# Reading the interface of a minibinder for a DUF6292 protein

The starting design is a helical minibinder of 91 residues, set against strands and loops of its target, a DUF6292 domain-containing protein from Pseudonocardiaceae.

Target sequence: MELEQHEPTARGLRRYVRLVREAMGLSGDSSCVQLEPPVNAYLALEGRLSSFPALDVALTWDEENGWALAVEARCCDELLVLSYLDTDVLPPPRSVALFATSMLEGHVSRHPDPPRFRTAGSPDELPRLLAGYA

Starting design: SARERVERQAEGLRPETRAKFLEALDREPDEGPLETLILLAAAYMADDDAEQGRRYLEEARPQMSPEIYEAVRRQIERRIAELERERRRRQ

Computed backbone of the complex, before any changes:
């Protein structure tokens, strides 16, 4: 998507990410939204995975693949995705929070491949659905 | 020492990447051998050194469940394919 900062779709994405952040009980400085295609978002989590107790954990979202849980390789600004939430590119905020908390509790989801819900240039419903969150 | 070994393993990194890698280790004193190897693999991938990235991933493999190894391996291979496509486009 090609988005401007003040468009309803862009405002909708920021609010949607805020609702996910709030469902996780996280502070306002834990999230970021980027409007350069592919449009994406990032949410720093406070929990750790038992497999990697010293690595920071994040949720990521992008317009092509939806949400994923990843660990951070801070040394190189790399995210190592462990699992995708492969049901919907834009699931309800509580569904994202349940996915993340389930992973943090050790119920590791086994969806390491990107779902490829859409391409960034596809004319589809995502802009309208995001605008509904504005 | 274990720290001296890690510093030797990081010698192939560009100075900028190596400094960030060592800073990340210093920030997390509970860093285990597995996490260190994963960070090395990721650091070499960021330096566009797929061969070394794969080498450190394979060294880490015995310490991971098959499911976690496969998730990390798929992510690394996806990144390698992206870098190769970018290189071809620039020719």

The binder's helix 2 lies beside target Cys75, helix 3 reaches from there to the target loop around Phe52, and helix 5 meets the target's Leu80 strand and Pro112 loop. All structures and binding outcomes here are computed by a model, not measured. Each step edits the incumbent, the best design so far.

## Step 1

Q: What does Lys20→Tyr do in helix 2?

A: It gives a far poorer predicted binder. Lys20 rests against target Cys75, and with tyrosine the model cannot place the binder reliably. A rigid ring may fit badly where a flexible chain lay.

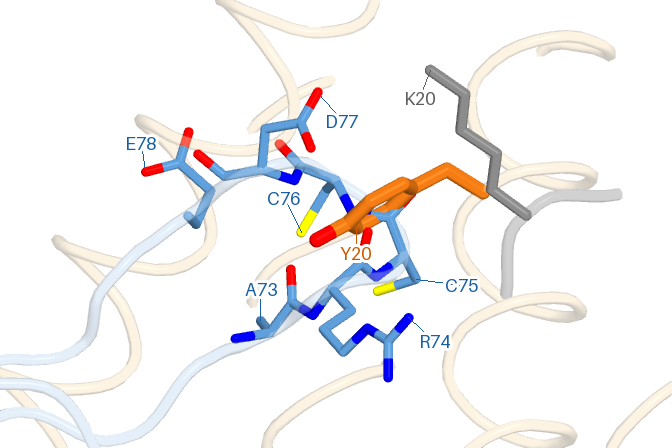
Lys20→Tyr overlaid on the incumbent's pose, with the old side chain gray, the new one orange and target residues Ala73 to Glu78 blue. Here and below, any dashes link polar atoms that lie close in one sampled model; only those that persist from model to model count as bonds in the text.

## Step 2

Q: How does the neighboring edit Phe21→Trp fare?

A: The variant is less likely to bind, by the model. Phe21 also touches target Cys75. Tryptophan leaves the pose uncertain, perhaps because its larger ring lacks room.

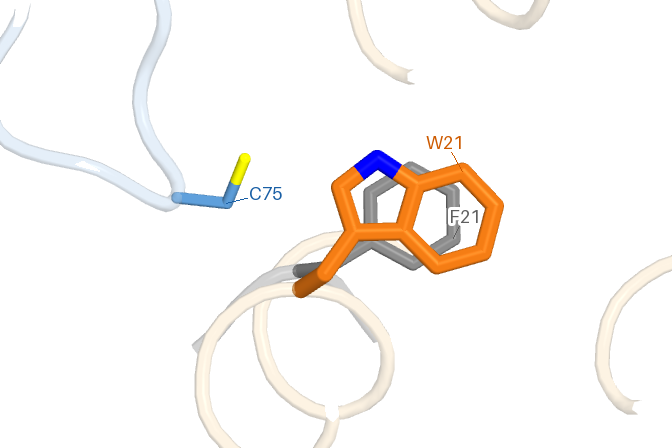
Phe21→Trp beside target Cys75.

## Step 3

Q: What follows from Lys20→Gln?

A: The result is a much poorer predicted binder, with no dependable pose. Since both an aromatic ring and a slim amide lose here, lysine's charge or reach may matter near target Cys75.

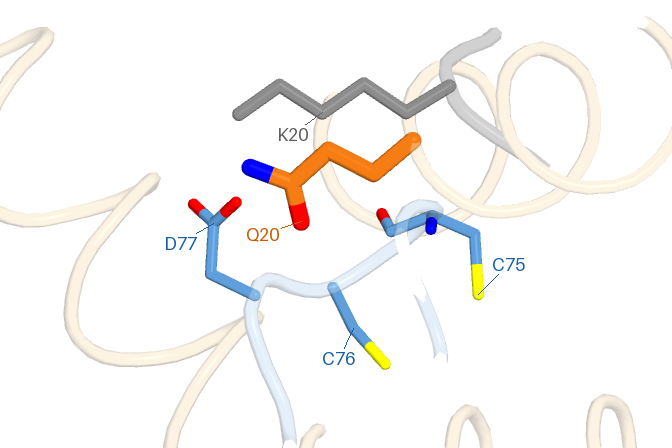
Lys20→Gln overlaid on the incumbent's pose, near target Cys75, Cys76 and Asp77.

## Step 4

Q: What happens with Glu35→Arg in helix 3?

A: Binding becomes less likely, by the model. Glu35 lies against target Phe52, Pro53 and Ala54 and hydrogen-bonds to the Ala54 backbone. Arginine cannot accept such a bond, which may explain why the pose becomes unsettled.

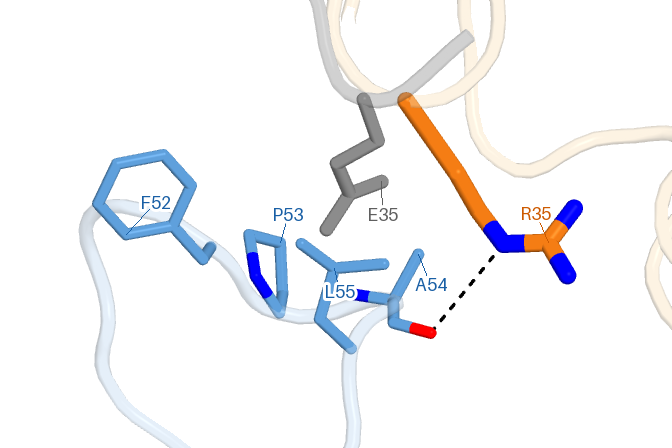
Glu35→Arg at target residues Phe52 to Leu55.

## Step 5

Q: How does Arg27→Gln in helix 2 compare?

A: Predicted binding is about the same, so the starting design remains the incumbent. Binder Arg27 sits near the similarly charged target Arg74, which glutamine only grazes. Any relief may be offset elsewhere: binder Gln75 loses contact with target Leu80, and binder Arg79 loses its salt bridge to target Glu78.

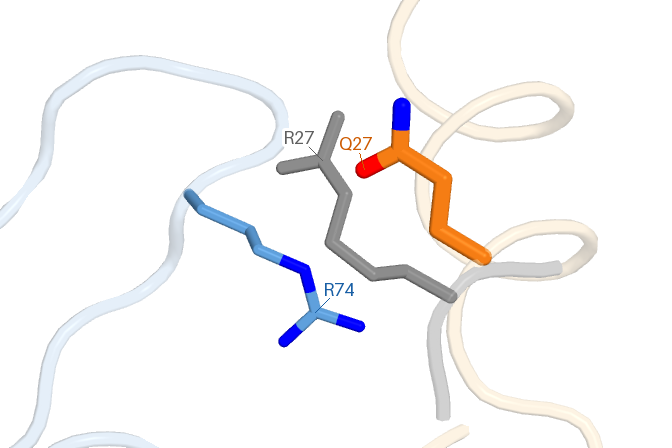
Arg27→Gln near target Arg74.

## Step 6

Q: What does Glu31→Leu do in the loop before helix 3?

A: It makes a far better predicted binder, which becomes the incumbent. Both side chains merely brush target Ala54 and Leu55, so the contacts do not explain the gain.

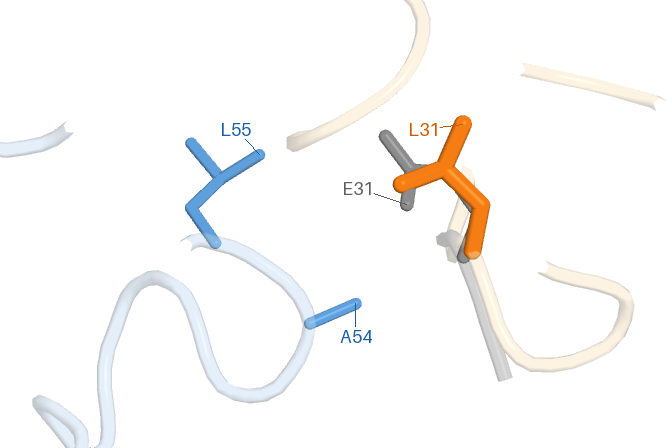
Glu31→Leu near target Ala54 and Leu55.

## Step 7

Q: What is the effect of Gln75→Glu in helix 5?

A: The variant is about as likely to bind, by the model, and is set aside. Glutamate stays against target Leu80 and Val81 and adds a hydrogen bond to the Val81 backbone. Binder Arg78, however, loses its salt bridge to target Asp113, and these changes may cancel.

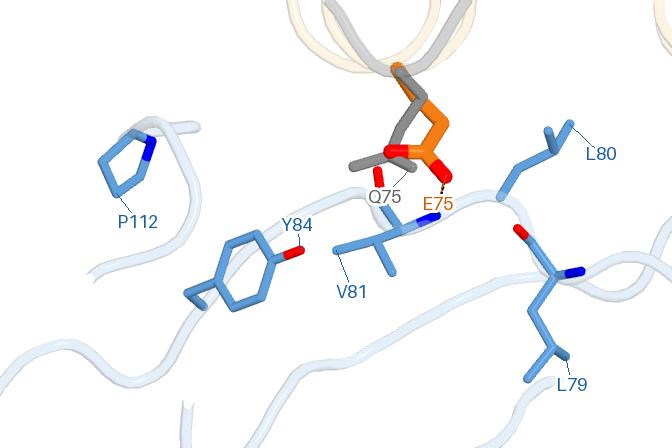
Gln75→Glu with target Leu79, Leu80 and Val81.

## Step 8

Q: How does the loop edit Gly32→Thr fare?

A: It yields a better predicted binder and is kept. Glycine has no consistent target contact, whereas threonine meets target Pro53. Its side chain plausibly suits the nonpolar proline ring and may also stiffen the binder's loop.

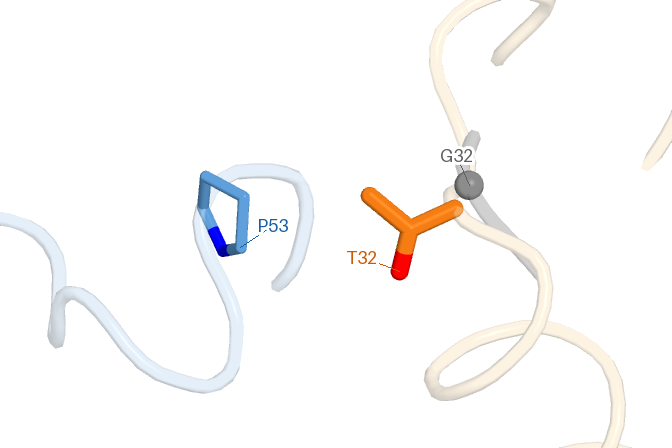
Gly32→Thr beside target Pro53.

## Step 9

Q: What comes of Glu67→Trp + Arg74→Trp in helix 5?

A: The pair is less likely to bind, by the model. Binder Trp67 spreads over target Leu82, Met103 and Val108 to Arg110, bonding to the Ser109 backbone. Binder Trp74 reaches target Pro114 and hydrogen-bonds to target Asp113. Yet the old salt bridges, binder Glu67 to target Arg110 and binder Arg74 to target Asp113, disappear, as does binder Arg78's bond to the target Pro112 backbone. Extra surface seems not to repay these losses, though neither edit can be blamed alone.

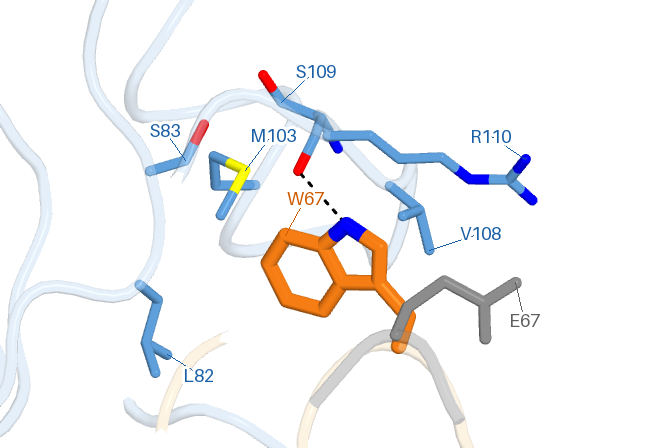
Glu67→Trp among target Leu82, Met103, Val108, Ser109 and Arg110.

## Step 10

Q: What does Ala71→Tyr do in the same helix?

A: Binding is far less likely, by the model, and no trustworthy pose emerges. Alanine's methyl group sits against target Leu82, probably in a space too tight for a ring.

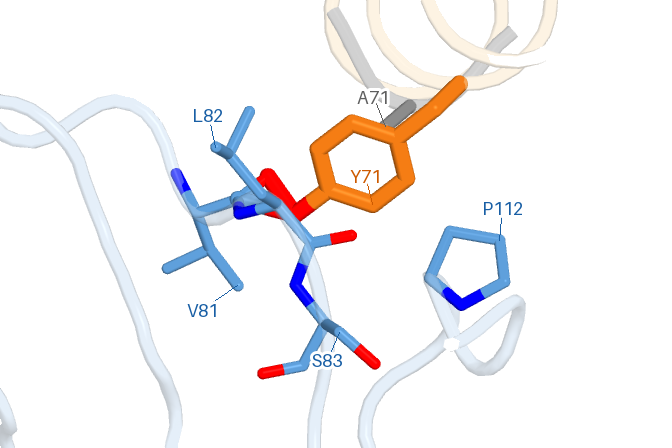
Ala71→Tyr near target Val81, Leu82, Ser83 and Pro112.

## Step 11

Q: How does Asp30→His + Glu35→Ser compare?

A: This is a far poorer predicted binder. In the incumbent, Glu35 lies along target Phe52 to Leu55 and hydrogen-bonds to the backbone of Ala54 and Leu55. The shorter serine loses those bonds, while His30 in the binder's loop gives up a faint touch on target Ala54. Binder Leu34 and Leu39 also part from target Phe52 and Cys75, respectively. Serine is the likelier cause, but the edits are not separated.

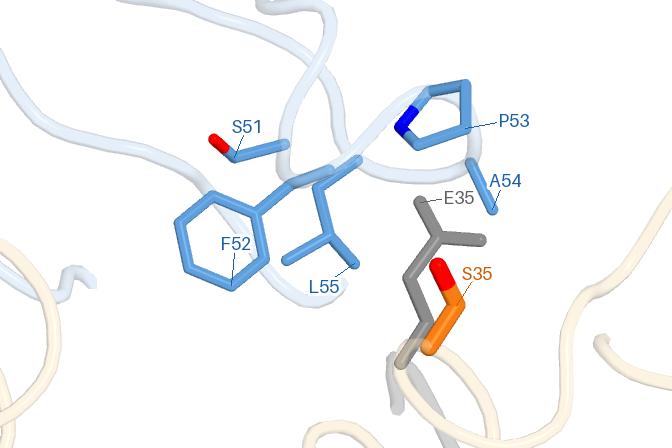
Glu35→Ser at target residues Ser51 to Leu55.

## Step 12

Q: What happens with Arg74→Gln in the binder's helix 5?

A: The design is less likely to bind, by the model. Glutamine still touches target Pro112 but loses the salt bridge to target Asp113. A new bond from binder Gln75 to the target Val81 backbone does not compensate. Together with step 9, this suggests that the positive charge is useful.

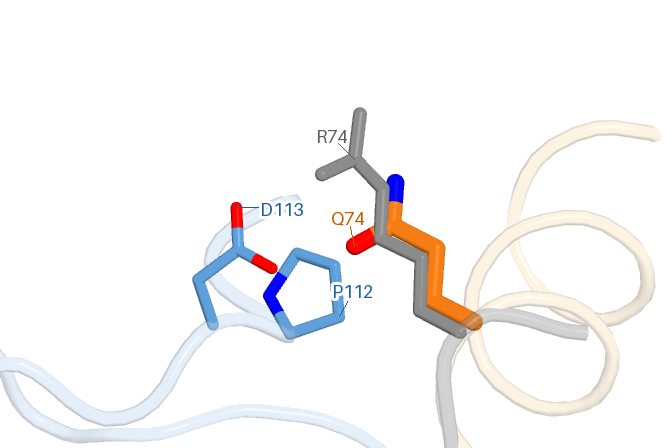
Arg74→Gln beside target Pro112 and Asp113.

## Step 13

Q: What is the effect of Glu35→Met?

A: It produces a much poorer predicted binder whose placement is uncertain. Methionine has roughly glutamate's reach but no carboxylate for the backbone of target Ala54 and Leu55, so length alone appears insufficient.

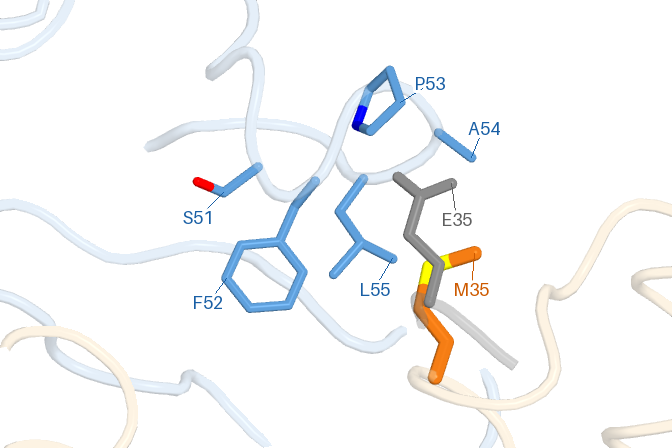
Glu35→Met at target residues Ser51 to Leu55.

## Step 14

Q: How does Glu35→Val fare?

A: The variant is far less likely to bind, by the model, and has no convincing pose. Valine's side chain cannot hydrogen-bond to the target loop, and its branched shape generally suits helices poorly.

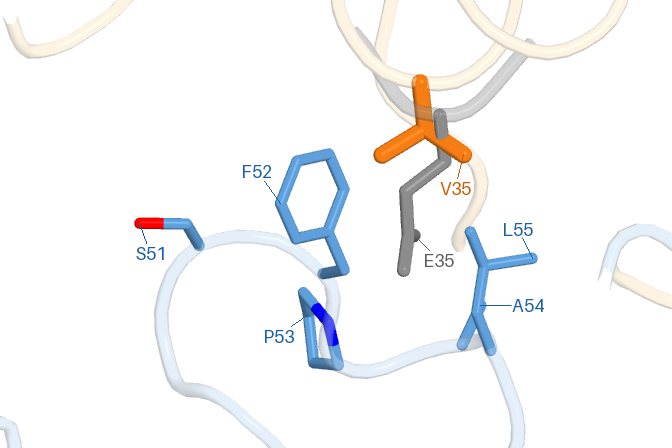
Glu35→Val at target residues Ser51 to Leu55.

## Step 15

Q: What follows from Glu35→Lys + Ile38→Leu in helix 3?

A: A far poorer predicted binder results, and its pose is unreliable. Ile38 only skims target Phe52 and Leu80, whereas lysine removes Glu35's hydrogen-bond acceptor and reverses its charge. The other variants at 35 point to lysine, although leucine's share is unknown.

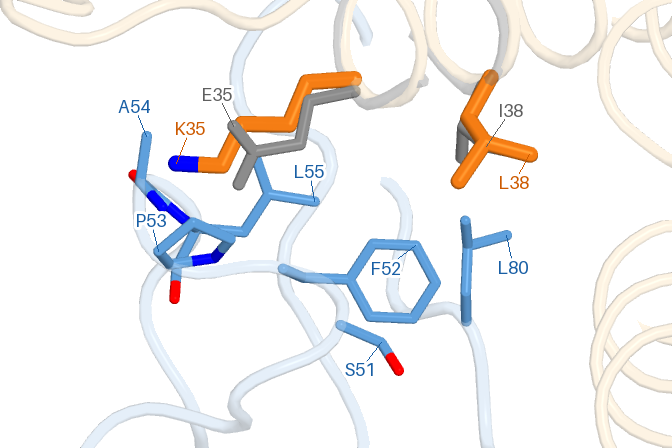
Glu35→Lys + Ile38→Leu overlaid on the incumbent's pose, near target Ser51 to Leu55 and Leu80.

## Step 16

Q: What comes of Ala24→Ser + Gln75→Ser, in helices 2 and 5?

A: The design is far more likely to bind, by the model, and becomes the incumbent. Binder Ser24 touches target Cys75 more lightly than alanine does. Binder Ser75 stays against target Leu80 and Val81, with the backbone hydrogen bond shifting from target Leu79 to Val81. Meanwhile, binder Met45 gains contact with target Glu78, and binder Ala46 with target Cys76 and Glu78.

A shorter residue at 75 may let the binder settle closer, but neither edit is tested alone. The Val81 bond is probably not the whole reason, since it appears without a gain in steps 7 and 12.

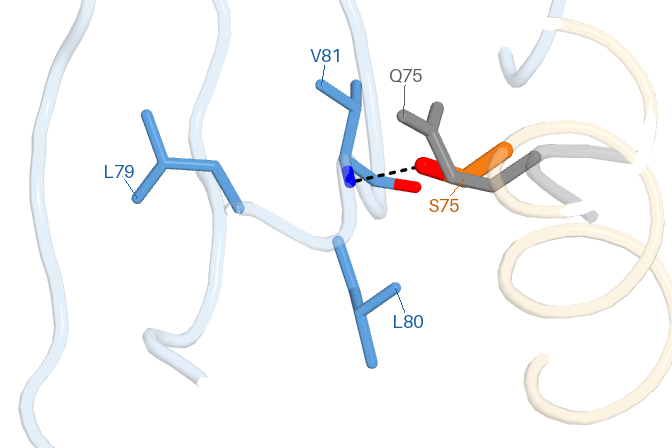
Gln75→Ser with target Leu79, Leu80 and Val81.

## Step 17

Q: What does Met45→Lys do in helix 3?

A: It gives a far poorer predicted binder, and the incumbent stands. Methionine leans on target Glu78, while lysine finds no lasting target contact despite its complementary charge. Binder Glu67 gains a salt bridge to target Arg110, which does not rescue the variant. Nonpolar contact with the stem of Glu78 may matter more here than charge.

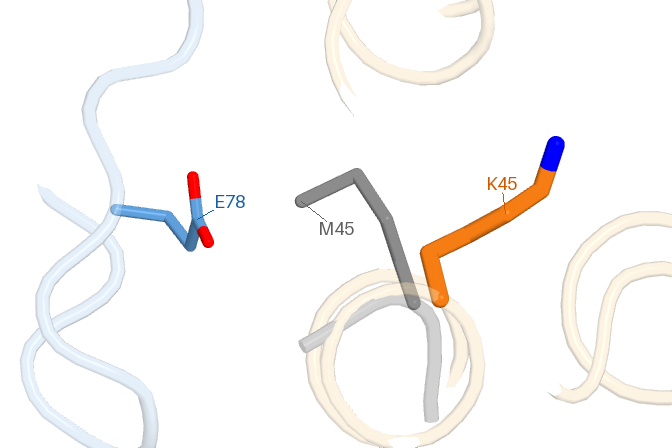
Met45→Lys near target Glu78.

## The best design and what the target favors

The best predicted binder of the series comes from step 16. It carries Ala24→Ser + Glu31→Leu + Gly32→Thr + Gln75→Ser, ranks far above the start and has a confidently modelled interface.

Final design: SARERVERQAEGLRPETRAKFLESLDREPDLTPLETLILLAAAYMADDDAEQGRRYLEEARPQMSPEIYEAVRRSIERRIAELERERRRRQ

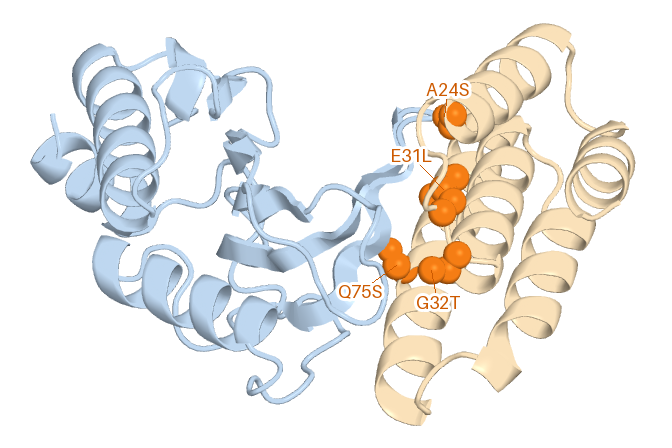
The final complex, with the target pale blue, the binder pale orange and side chains that differ from the start as orange spheres.

At the target's Phe52 to Leu55 loop, the predictions favor glutamate at binder position 35, bonded to the backbone. Every variant replacing it fares worse. Binder Leu34 and Ile68 provide nonpolar cover for target Phe52, and the binder's loop does better with Leu31 and Thr32.

Around target Cys75 to Glu78, the favored design keeps binder Lys20 and Phe21, presents nonpolar Leu39, Met45 and Ala46, and pairs binder Arg79 with target Glu78. Along helix 5, it has a small Ala71 against target Leu82, a positive Arg74 for target Asp113, and Arg78 bonded to the target Pro112 backbone. Binder Ser75, favored together with Ser24, bonds to the target Val81 backbone.

The predictions argue against bulkier rings at binder positions 20, 21 and 71, glutamine at 20 or 74, lysine at 45, and trading the charged residues at 67 and 74 together for tryptophans.